# Side-chain swaps in a minibinder against a Solidesulfovibrio response regulator receiver protein

The target was a response regulator receiver protein from Solidesulfovibrio.

Target sequence: MTSERIRVLIIDDEALLGLAAQDYLEDEGRFEAFVAEDAESGLDLLRRQAIDVCLVDLRLPGSSGIEFMLQAQDLYPALRFLVHTGSPEEQFPKAIMQDIPGFRGVLYKPVADMEVIVRALDNALR

Starting binder sequence: QSLGLSEERREAGRLVYEFYLFLRNNPEAKRRYRKRGIVPDEFLERLSEEERRIFLAFVERVRRRNQ

Predicted complex (target, then binder):
């Protein structure tokens, strides 16, 4: 049962949101969740841990979530991504999405319930 | 389906998103929280006693994780 858990990497510099999402996903029972607070830590974790899907904030210290996804996709072609952002002004141009074939959707902060994140993850892994 | 979730974890998620919104609308408070971990009294005053307990326990868990 634990060997079948979906491994989620949360990249978000809002540490409280990362912990809350990690807690919720692990309590749900189908996920094992890891948190990184910046892109560099996220890439380091990808090198050490098998990850199925990333939940990525677009605004990160010192870089962008788009840059993280481009780098991670290049290194890990099967990796999938959901964006979790509070910035609707940062439109996600379709041209950039062509370079991130694992991109599976956007969630805008705040979501109504953490269950929204679970449903988005399930859809991303189809 | 998913395993059952405690009502406390559901409340924690809601409170964390409320705090996110509070900080987005209060840039000075956001800066102080990100630099020094100061939770504004103005935010805590909006919460019931039980909500404060849940929220501050989460803040403490983040603090301990970063140590």
């Amino acid at each position: 049962m634990t060997s079948e858990r979906i491994r989620v990497l949360i990249i978000d510099d809002e540490a409280l949101l990362g912990l809350a999402a990690q807690d919720y996903l692990e309590d749900e029972g189908r996920f094992e969740a890891f948190v990184a607070e910046d892109a560099e830590s996220g890439l380091d974790l990808l090198r050490r841990q098998a990850i199925d899907v990333c939940l990525v904030d677009l605004r990160l210290p010192g870089s962008s979530g788009i840059e993280f996804m481009l780098q991670a996709q290049d290194l890990y072609p099967a990796l999938r991504f959901l964006v979790h952002t509070g910035s609707p002004e940062e439109q996600f141009p379709k041209a950039i999405m062509q370079d991130i074939p694992g991109f599976r959707g956007v969630l805008y902060k705040p979501v109504a319930d953490m269950e929204v994140i679970v449903r988005a993850l399930d859809n991303a892994l189809r | 389906q998913s395993l059952g979730l405690s009502e406390e974890r559901r409340e924690a998620g809601r409170l964390v998103y409320e705090f996110y919104l509070f900080l987005r609308n209060n840039p000075e408070a956001k800066r102080r929280y990100r630099k020094r971990g100061i939770v504004p009294d103005e935010f805590l005053e909006r919460l019931s006693e039980e909500e404060r307990r849940i929220f501050l326990a989460f803040v403490e868990r983040v603090r301990r994780r970063n140590q």

All structures and binding effects were computed rather than measured, and may be mistaken.

## Round 1: V16F/Y33K/F58Y

V16F/Y33K/F58Y was predicted to have a neutral influence on binding, and the starting design remained the running best. In the binder's first helix, Phe16 kept valine's contacts with target Leu16 and Ala20 but lost Leu17. Binder Lys33 only grazed target Leu16, and binder Tyr58 gave up phenylalanine's hold on target Leu19, Ala20 and Asp23. The binder also shifted position, obscuring each swap's contribution.

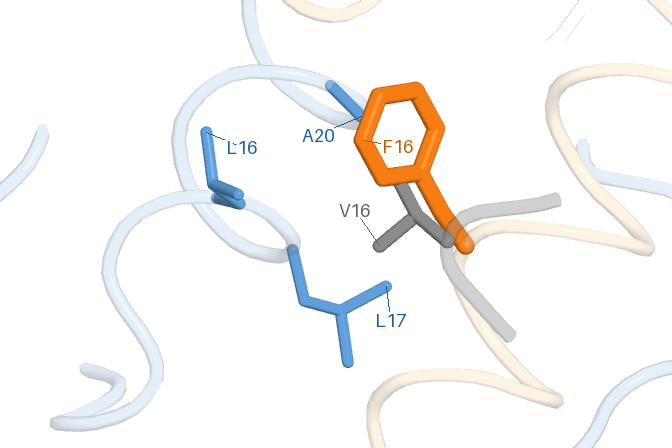
V16F beside target Leu16, Leu17 and Ala20, with the old side chain gray, the new one orange and target residues blue. Dashes in these pictures mark polar contacts in a single prediction; a bond that most other predictions lack is treated as absent in the text.

## Round 2: R10P/R24K

The R10P/R24K variant lost much of its predicted affinity and could not be placed reliably on the target. In the first helix, binder Arg10 had formed a salt bridge with target Asp113, and binder Arg24 a hydrogen bond to the backbone of target Gly86. Proline removes a charge and disrupts helices, while lysine has less reach than arginine; either could have contributed.

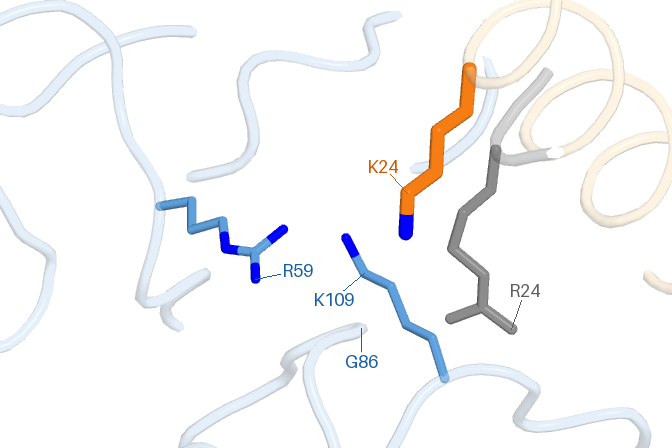
R24K beside target Arg59, Gly86 and Lys109.

## Round 3: F19H/Y33K

F19H/Y33K, compared with the running best, was predicted to enhance affinity, and both swaps were carried forward. Binder His19 lay against target Leu16, as phenylalanine had. In the second helix, binder Lys33 exchanged tyrosine's contact with that leucine for a salt bridge to target Glu14. A positive charge plausibly suited this acidic loop, although neither swap was tested alone.

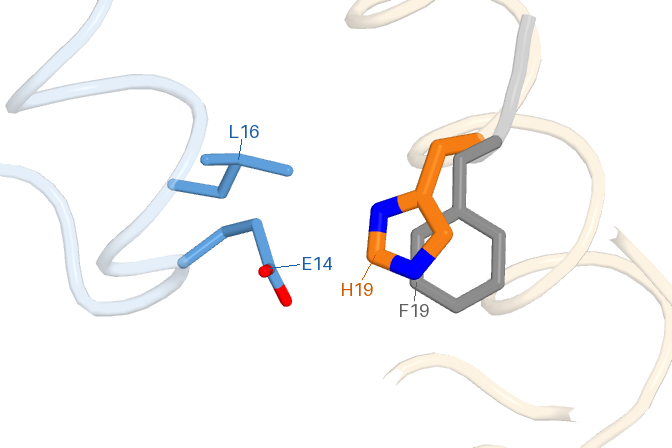
F19H beside target Glu14 and Leu16.

## Round 4: L3I/R9Y/V59A

L3I/R9Y/V59A strongly disfavored binding in the model, leaving no dependable bound arrangement. Binder Leu3, in a loop, had only brushed target Glu115, but binder Arg9 had bridged to target Asp23 and Asp27, and binder Val59 had rested against target Leu16. Tyrosine cannot form those salt bridges and alanine offers less hydrophobic surface, making these the likelier causes.

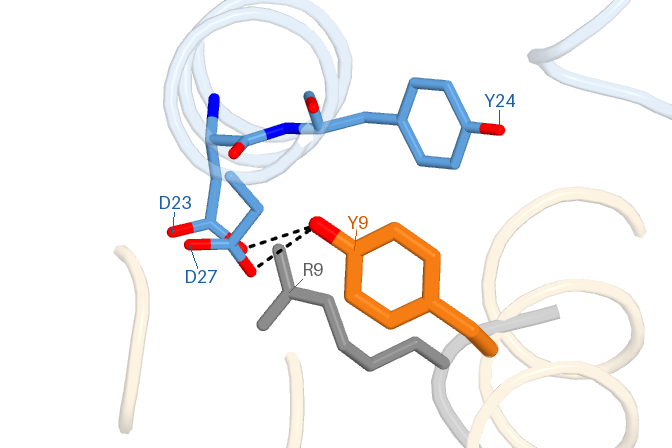
R9Y beside target Asp23, Tyr24 and Asp27.

## Round 5: L3F/L21F

The L3F/L21F variant kept about the same predicted affinity and was not adopted. Binder Phe3 found no lasting partner. In the first helix, binder Phe21 extended leucine's contact with target Pro110 to Gly86 and Lys109. Hydrogen bonds also appeared from binder Tyr20 to target Lys109 and from binder Asn66 to target Gln22, without evident benefit.

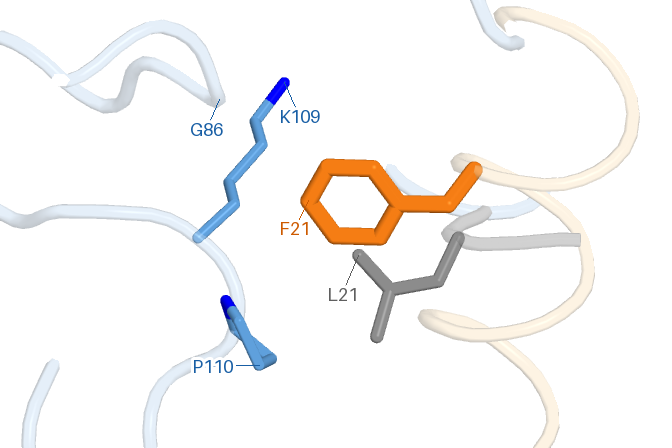
L21F beside target Gly86, Lys109 and Pro110.

## Round 6: L21F

L21F alone was predicted to preserve affinity, leaving the running best unchanged. The binder's new ring again reached target Gly86 and Lys109 as well as Pro110. These loops evidently had room for an aromatic side chain, but wider contact was not enough to improve the design.

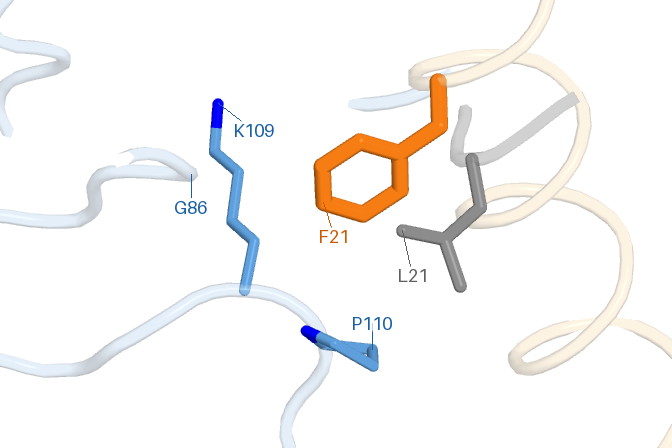
L21F with target Gly86, Lys109 and Pro110.

## Round 7: L3A/L23E/F58Y

L3A/L23E/F58Y was predicted to disfavor binding and was set aside. Binder Ala3 lost an already marginal contact, while binder Tyr58 stayed against target Ala20 and added a hydrogen bond to its backbone. Binder Glu23 placed a negative charge near target Glu14, which leucine had only skimmed. Repulsion was a plausible, though unisolated, cause.

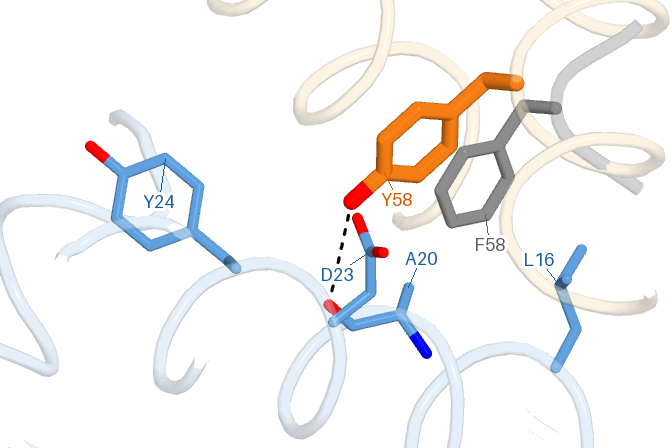
F58Y beside target Leu16, Ala20, Asp23 and Tyr24.

## Round 8: V16F/L21F/F58Y

The V16F/L21F/F58Y variant gained predicted affinity and became the running best. Binder Phe16 covered target Leu16 and Ala20 but let go of Leu17, binder Phe21 spread over target Gly86, Lys109 and Pro110, and binder Tyr58 lost its contact with target Ala20. Around target Leu16, binder Lys33 came into contact as binder His19 and Phe55 withdrew.

L21F had been neutral alone, as had V16F and F58Y alongside Y33K in round 1. The benefit therefore seemed to depend on the surrounding residues.

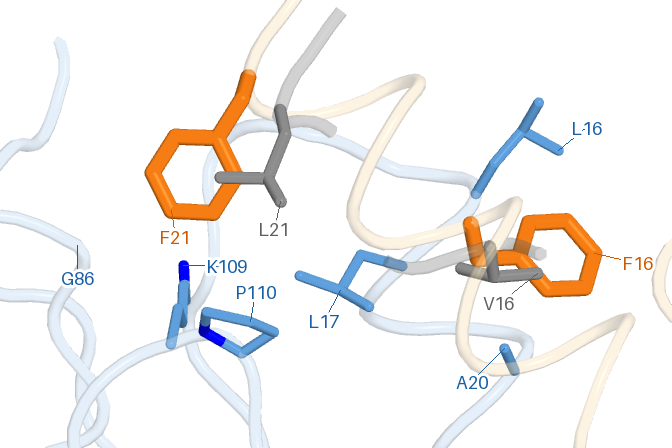
V16F and L21F beside target Leu16, Leu17, Ala20, Gly86, Lys109 and Pro110.

## Round 9: F16M

F16M, compared with the running best, was predicted to reduce affinity. Binder Met16 touched target Leu16 and Ala20 just as phenylalanine had. Binder Tyr58 gained hydrogen bonds to target Ala20 and Asp23, while binder Lys33 left target Leu16. The rigid phenyl ring may have fitted this hydrophobic patch better than a flexible chain, and it was retained.

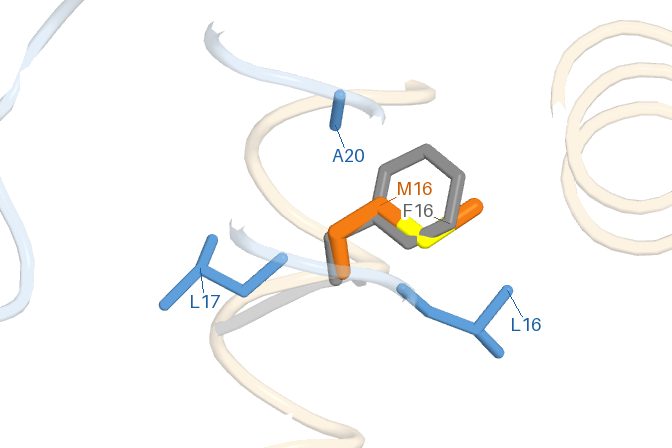
F16M beside target Leu16, Leu17 and Ala20.

## Round 10: R9Q/R10L

R9Q/R10L strongly disfavored predicted binding. Binder Arg9 had formed salt bridges with target Asp23 and Asp27 and leaned on Tyr24, and binder Arg10 had paired with target Asp113. The neutral replacements made only glancing contact with these residues. The lost charge pairing probably explained the decline, though each arginine's share was unresolved.

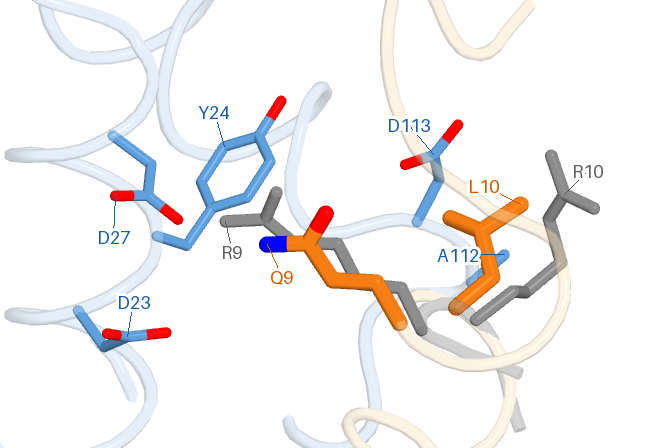
R9Q and R10L beside target Asp23, Tyr24, Asp27, Ala112 and Asp113.

## Round 11: R9Q/R34F/N66Q

The R9Q/R34F/N66Q variant suffered a large loss of predicted affinity. Binder Gln9 offered a hydrogen bond to target Asp27 in place of arginine's salt bridges. In the second helix, binder Phe34 lost arginine's salt bridge and backbone hydrogen bond to target Asp13. Binder Gln66 still touched target Leu19 but no longer bonded to Gln22. Removing positive charge opposite acidic residues again seemed the likeliest cause.

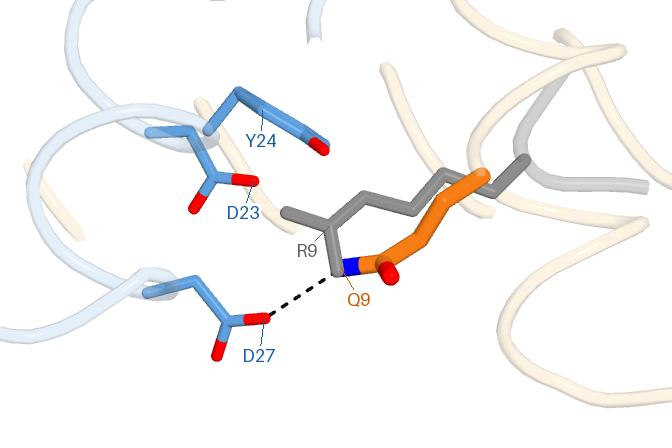
R9Q beside target Asp23, Tyr24 and Asp27.

## Round 12: A29L

A29L was predicted to enhance affinity and entered the running best. Neither alanine nor leucine at this site in the binder's second helix made lasting contact with the target, so the contacts did not explain the gain. An effect on the binder's own fold was possible.

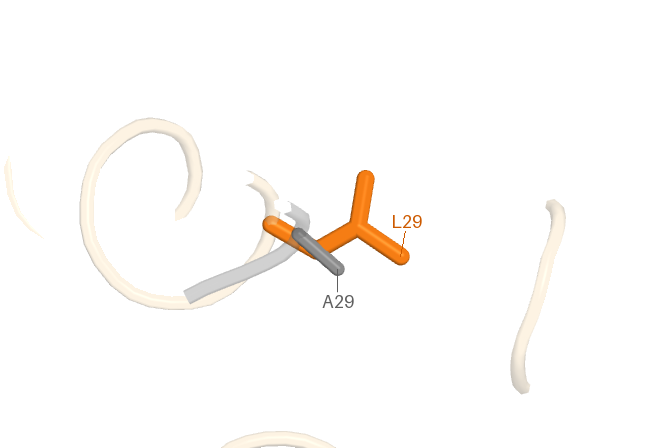
A29L, with no target residue close enough to be drawn.

## Round 13: Y20R

Y20R, within the binder's first helix, strongly disfavored binding in the model, and no credible complex emerged. Binder Tyr20 had nestled against target Glu14, Leu17 and Lys109. Despite the nearby acid, arginine probably failed to replace the ring's packing and may have been repelled by target Lys109.

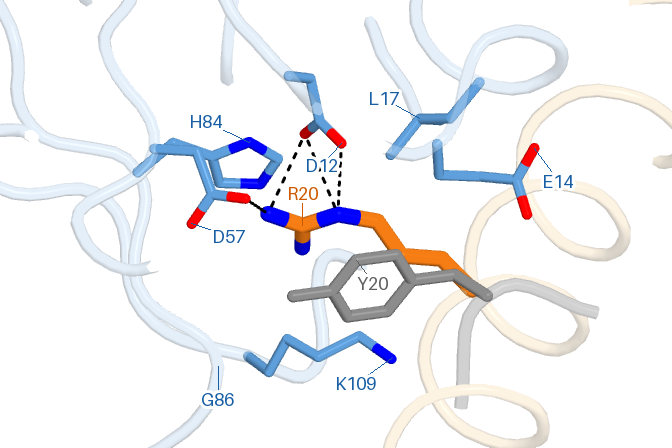
Y20R beside target Asp12, Glu14, Leu17, Asp57, His84, Gly86 and Lys109.

## Round 14: N66T

The N66T variant kept roughly the same predicted affinity and was not carried forward. Near the end of the binder's fourth helix, Thr66 retained contact with target Leu19 but lost asparagine's hydrogen bond to target Gln22, while binder Arg24 gained contact with target Gly86. The hydrogen bond appeared dispensable.

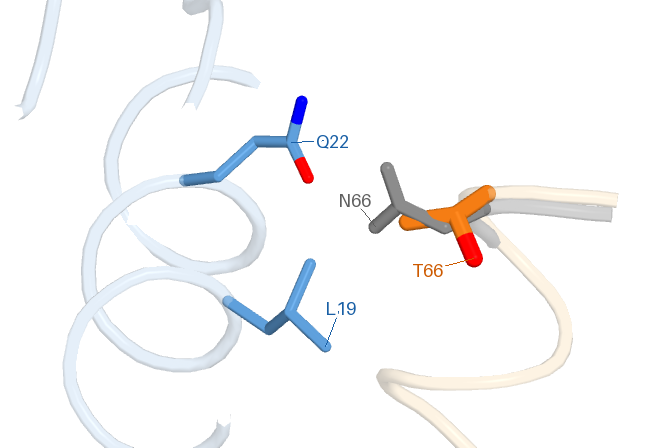
N66T beside target Leu19 and Gln22.

## Round 15: F16W/H19Y/F21L

F16W/H19Y/F21L, compared with the running best, was predicted to reduce affinity sharply, and the binding mode became uncertain. Binder Phe16 had covered target Leu16 and Ala20, binder His19 had hydrogen-bonded to target Glu14, and binder Phe21 had spanned target Gly86, Lys109 and Pro110. The larger rings may have crowded the interface, and leucine may have covered less of it, but these effects could not be separated.

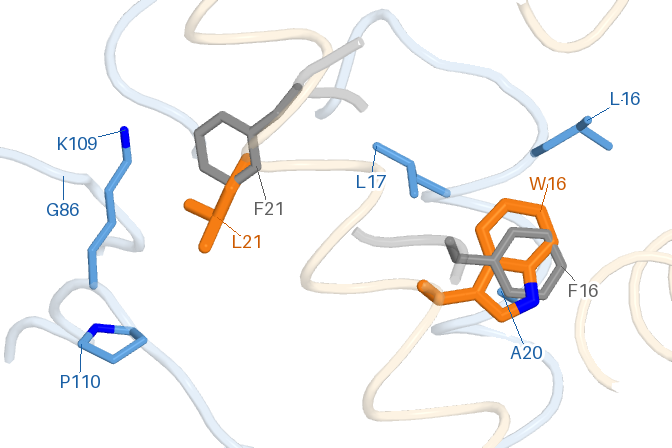
F16W and F21L beside target Leu16, Leu17, Ala20, Gly86, Lys109 and Pro110.

## Round 16: F16V

F16V strongly disfavored predicted binding. Binder Val16 touched target Leu16 and Ala20 and regained Leu17, while binder Phe55 and Tyr58 returned to target Leu16 and Ala20, respectively. However, binder Lys33 lost contact with target Leu16, and binder Arg61 with target Asp23. This isolated reversal suggested that the design now depended on phenylalanine's bulk and shape, for which touching more residues did not compensate.

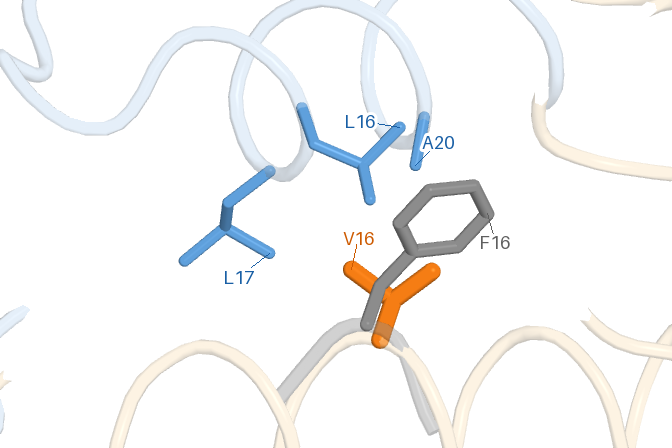
F16V beside target Leu16, Leu17 and Ala20.

## The final design and the target's preferences

The best design overall came from round 12 and carried V16F/F19H/L21F/A29L/Y33K/F58Y. It was predicted to bind far better than the starting design, through a confidently modelled interface.

Final binder sequence: QSLGLSEERREAGRLFYEHYFFLRNNPELKRRKRKRGIVPDEFLERLSEEERRIFLAYVERVRRRNQ

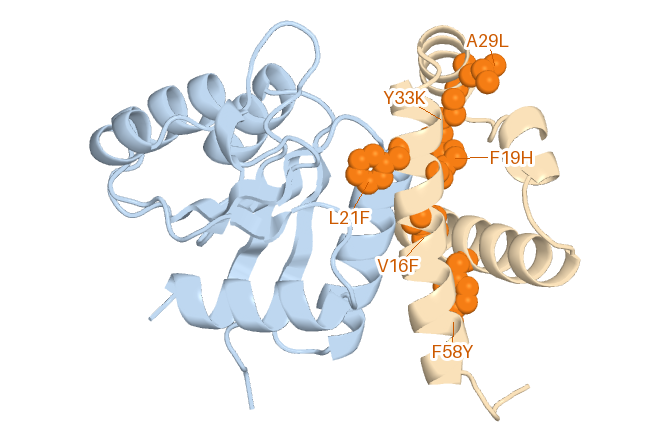
The whole final complex, with the target pale blue, the binder pale orange and the side chains that differ from the start as orange spheres.

The predictions favored an aromatic center on the binder's first helix. Single swaps supported Phe16 over target Leu16 and Ala20, and Tyr20 against target Glu14, Leu17 and Lys109. Binder Tyr17, never varied, lay against target Leu17 and Lys109 to Val111 and hydrogen-bonded to target His84. Binder Phe21 fitted beside target Pro110, though it brought no gain alone.

Around this center, the predictions favored positive side chains facing the target's acids, on evidence from combined swaps. Binder Arg9 paired with target Asp23 and Asp27, binder Arg10 with target Asp113, binder Lys33 with target Glu14, and binder Arg34 with target Glu37 and Asp38. The untested binder Lys30 met target Asp13, while binder Arg61 and Arg65, also untested, faced the acidic helix bearing target Asp23 and Asp27. Binder His19 supplied a hydrogen bond to target Glu14, binder Val59 added hydrophobic contact with target Leu16, and binder Leu29 was favored without a direct partner.

The predictions argued against methionine or valine at binder position 16 in the improved design, and against arginine at position 20. Less conclusively, they disfavored removing the binder's arginines at positions 9, 10 and 34, or placing an acid opposite target Glu14.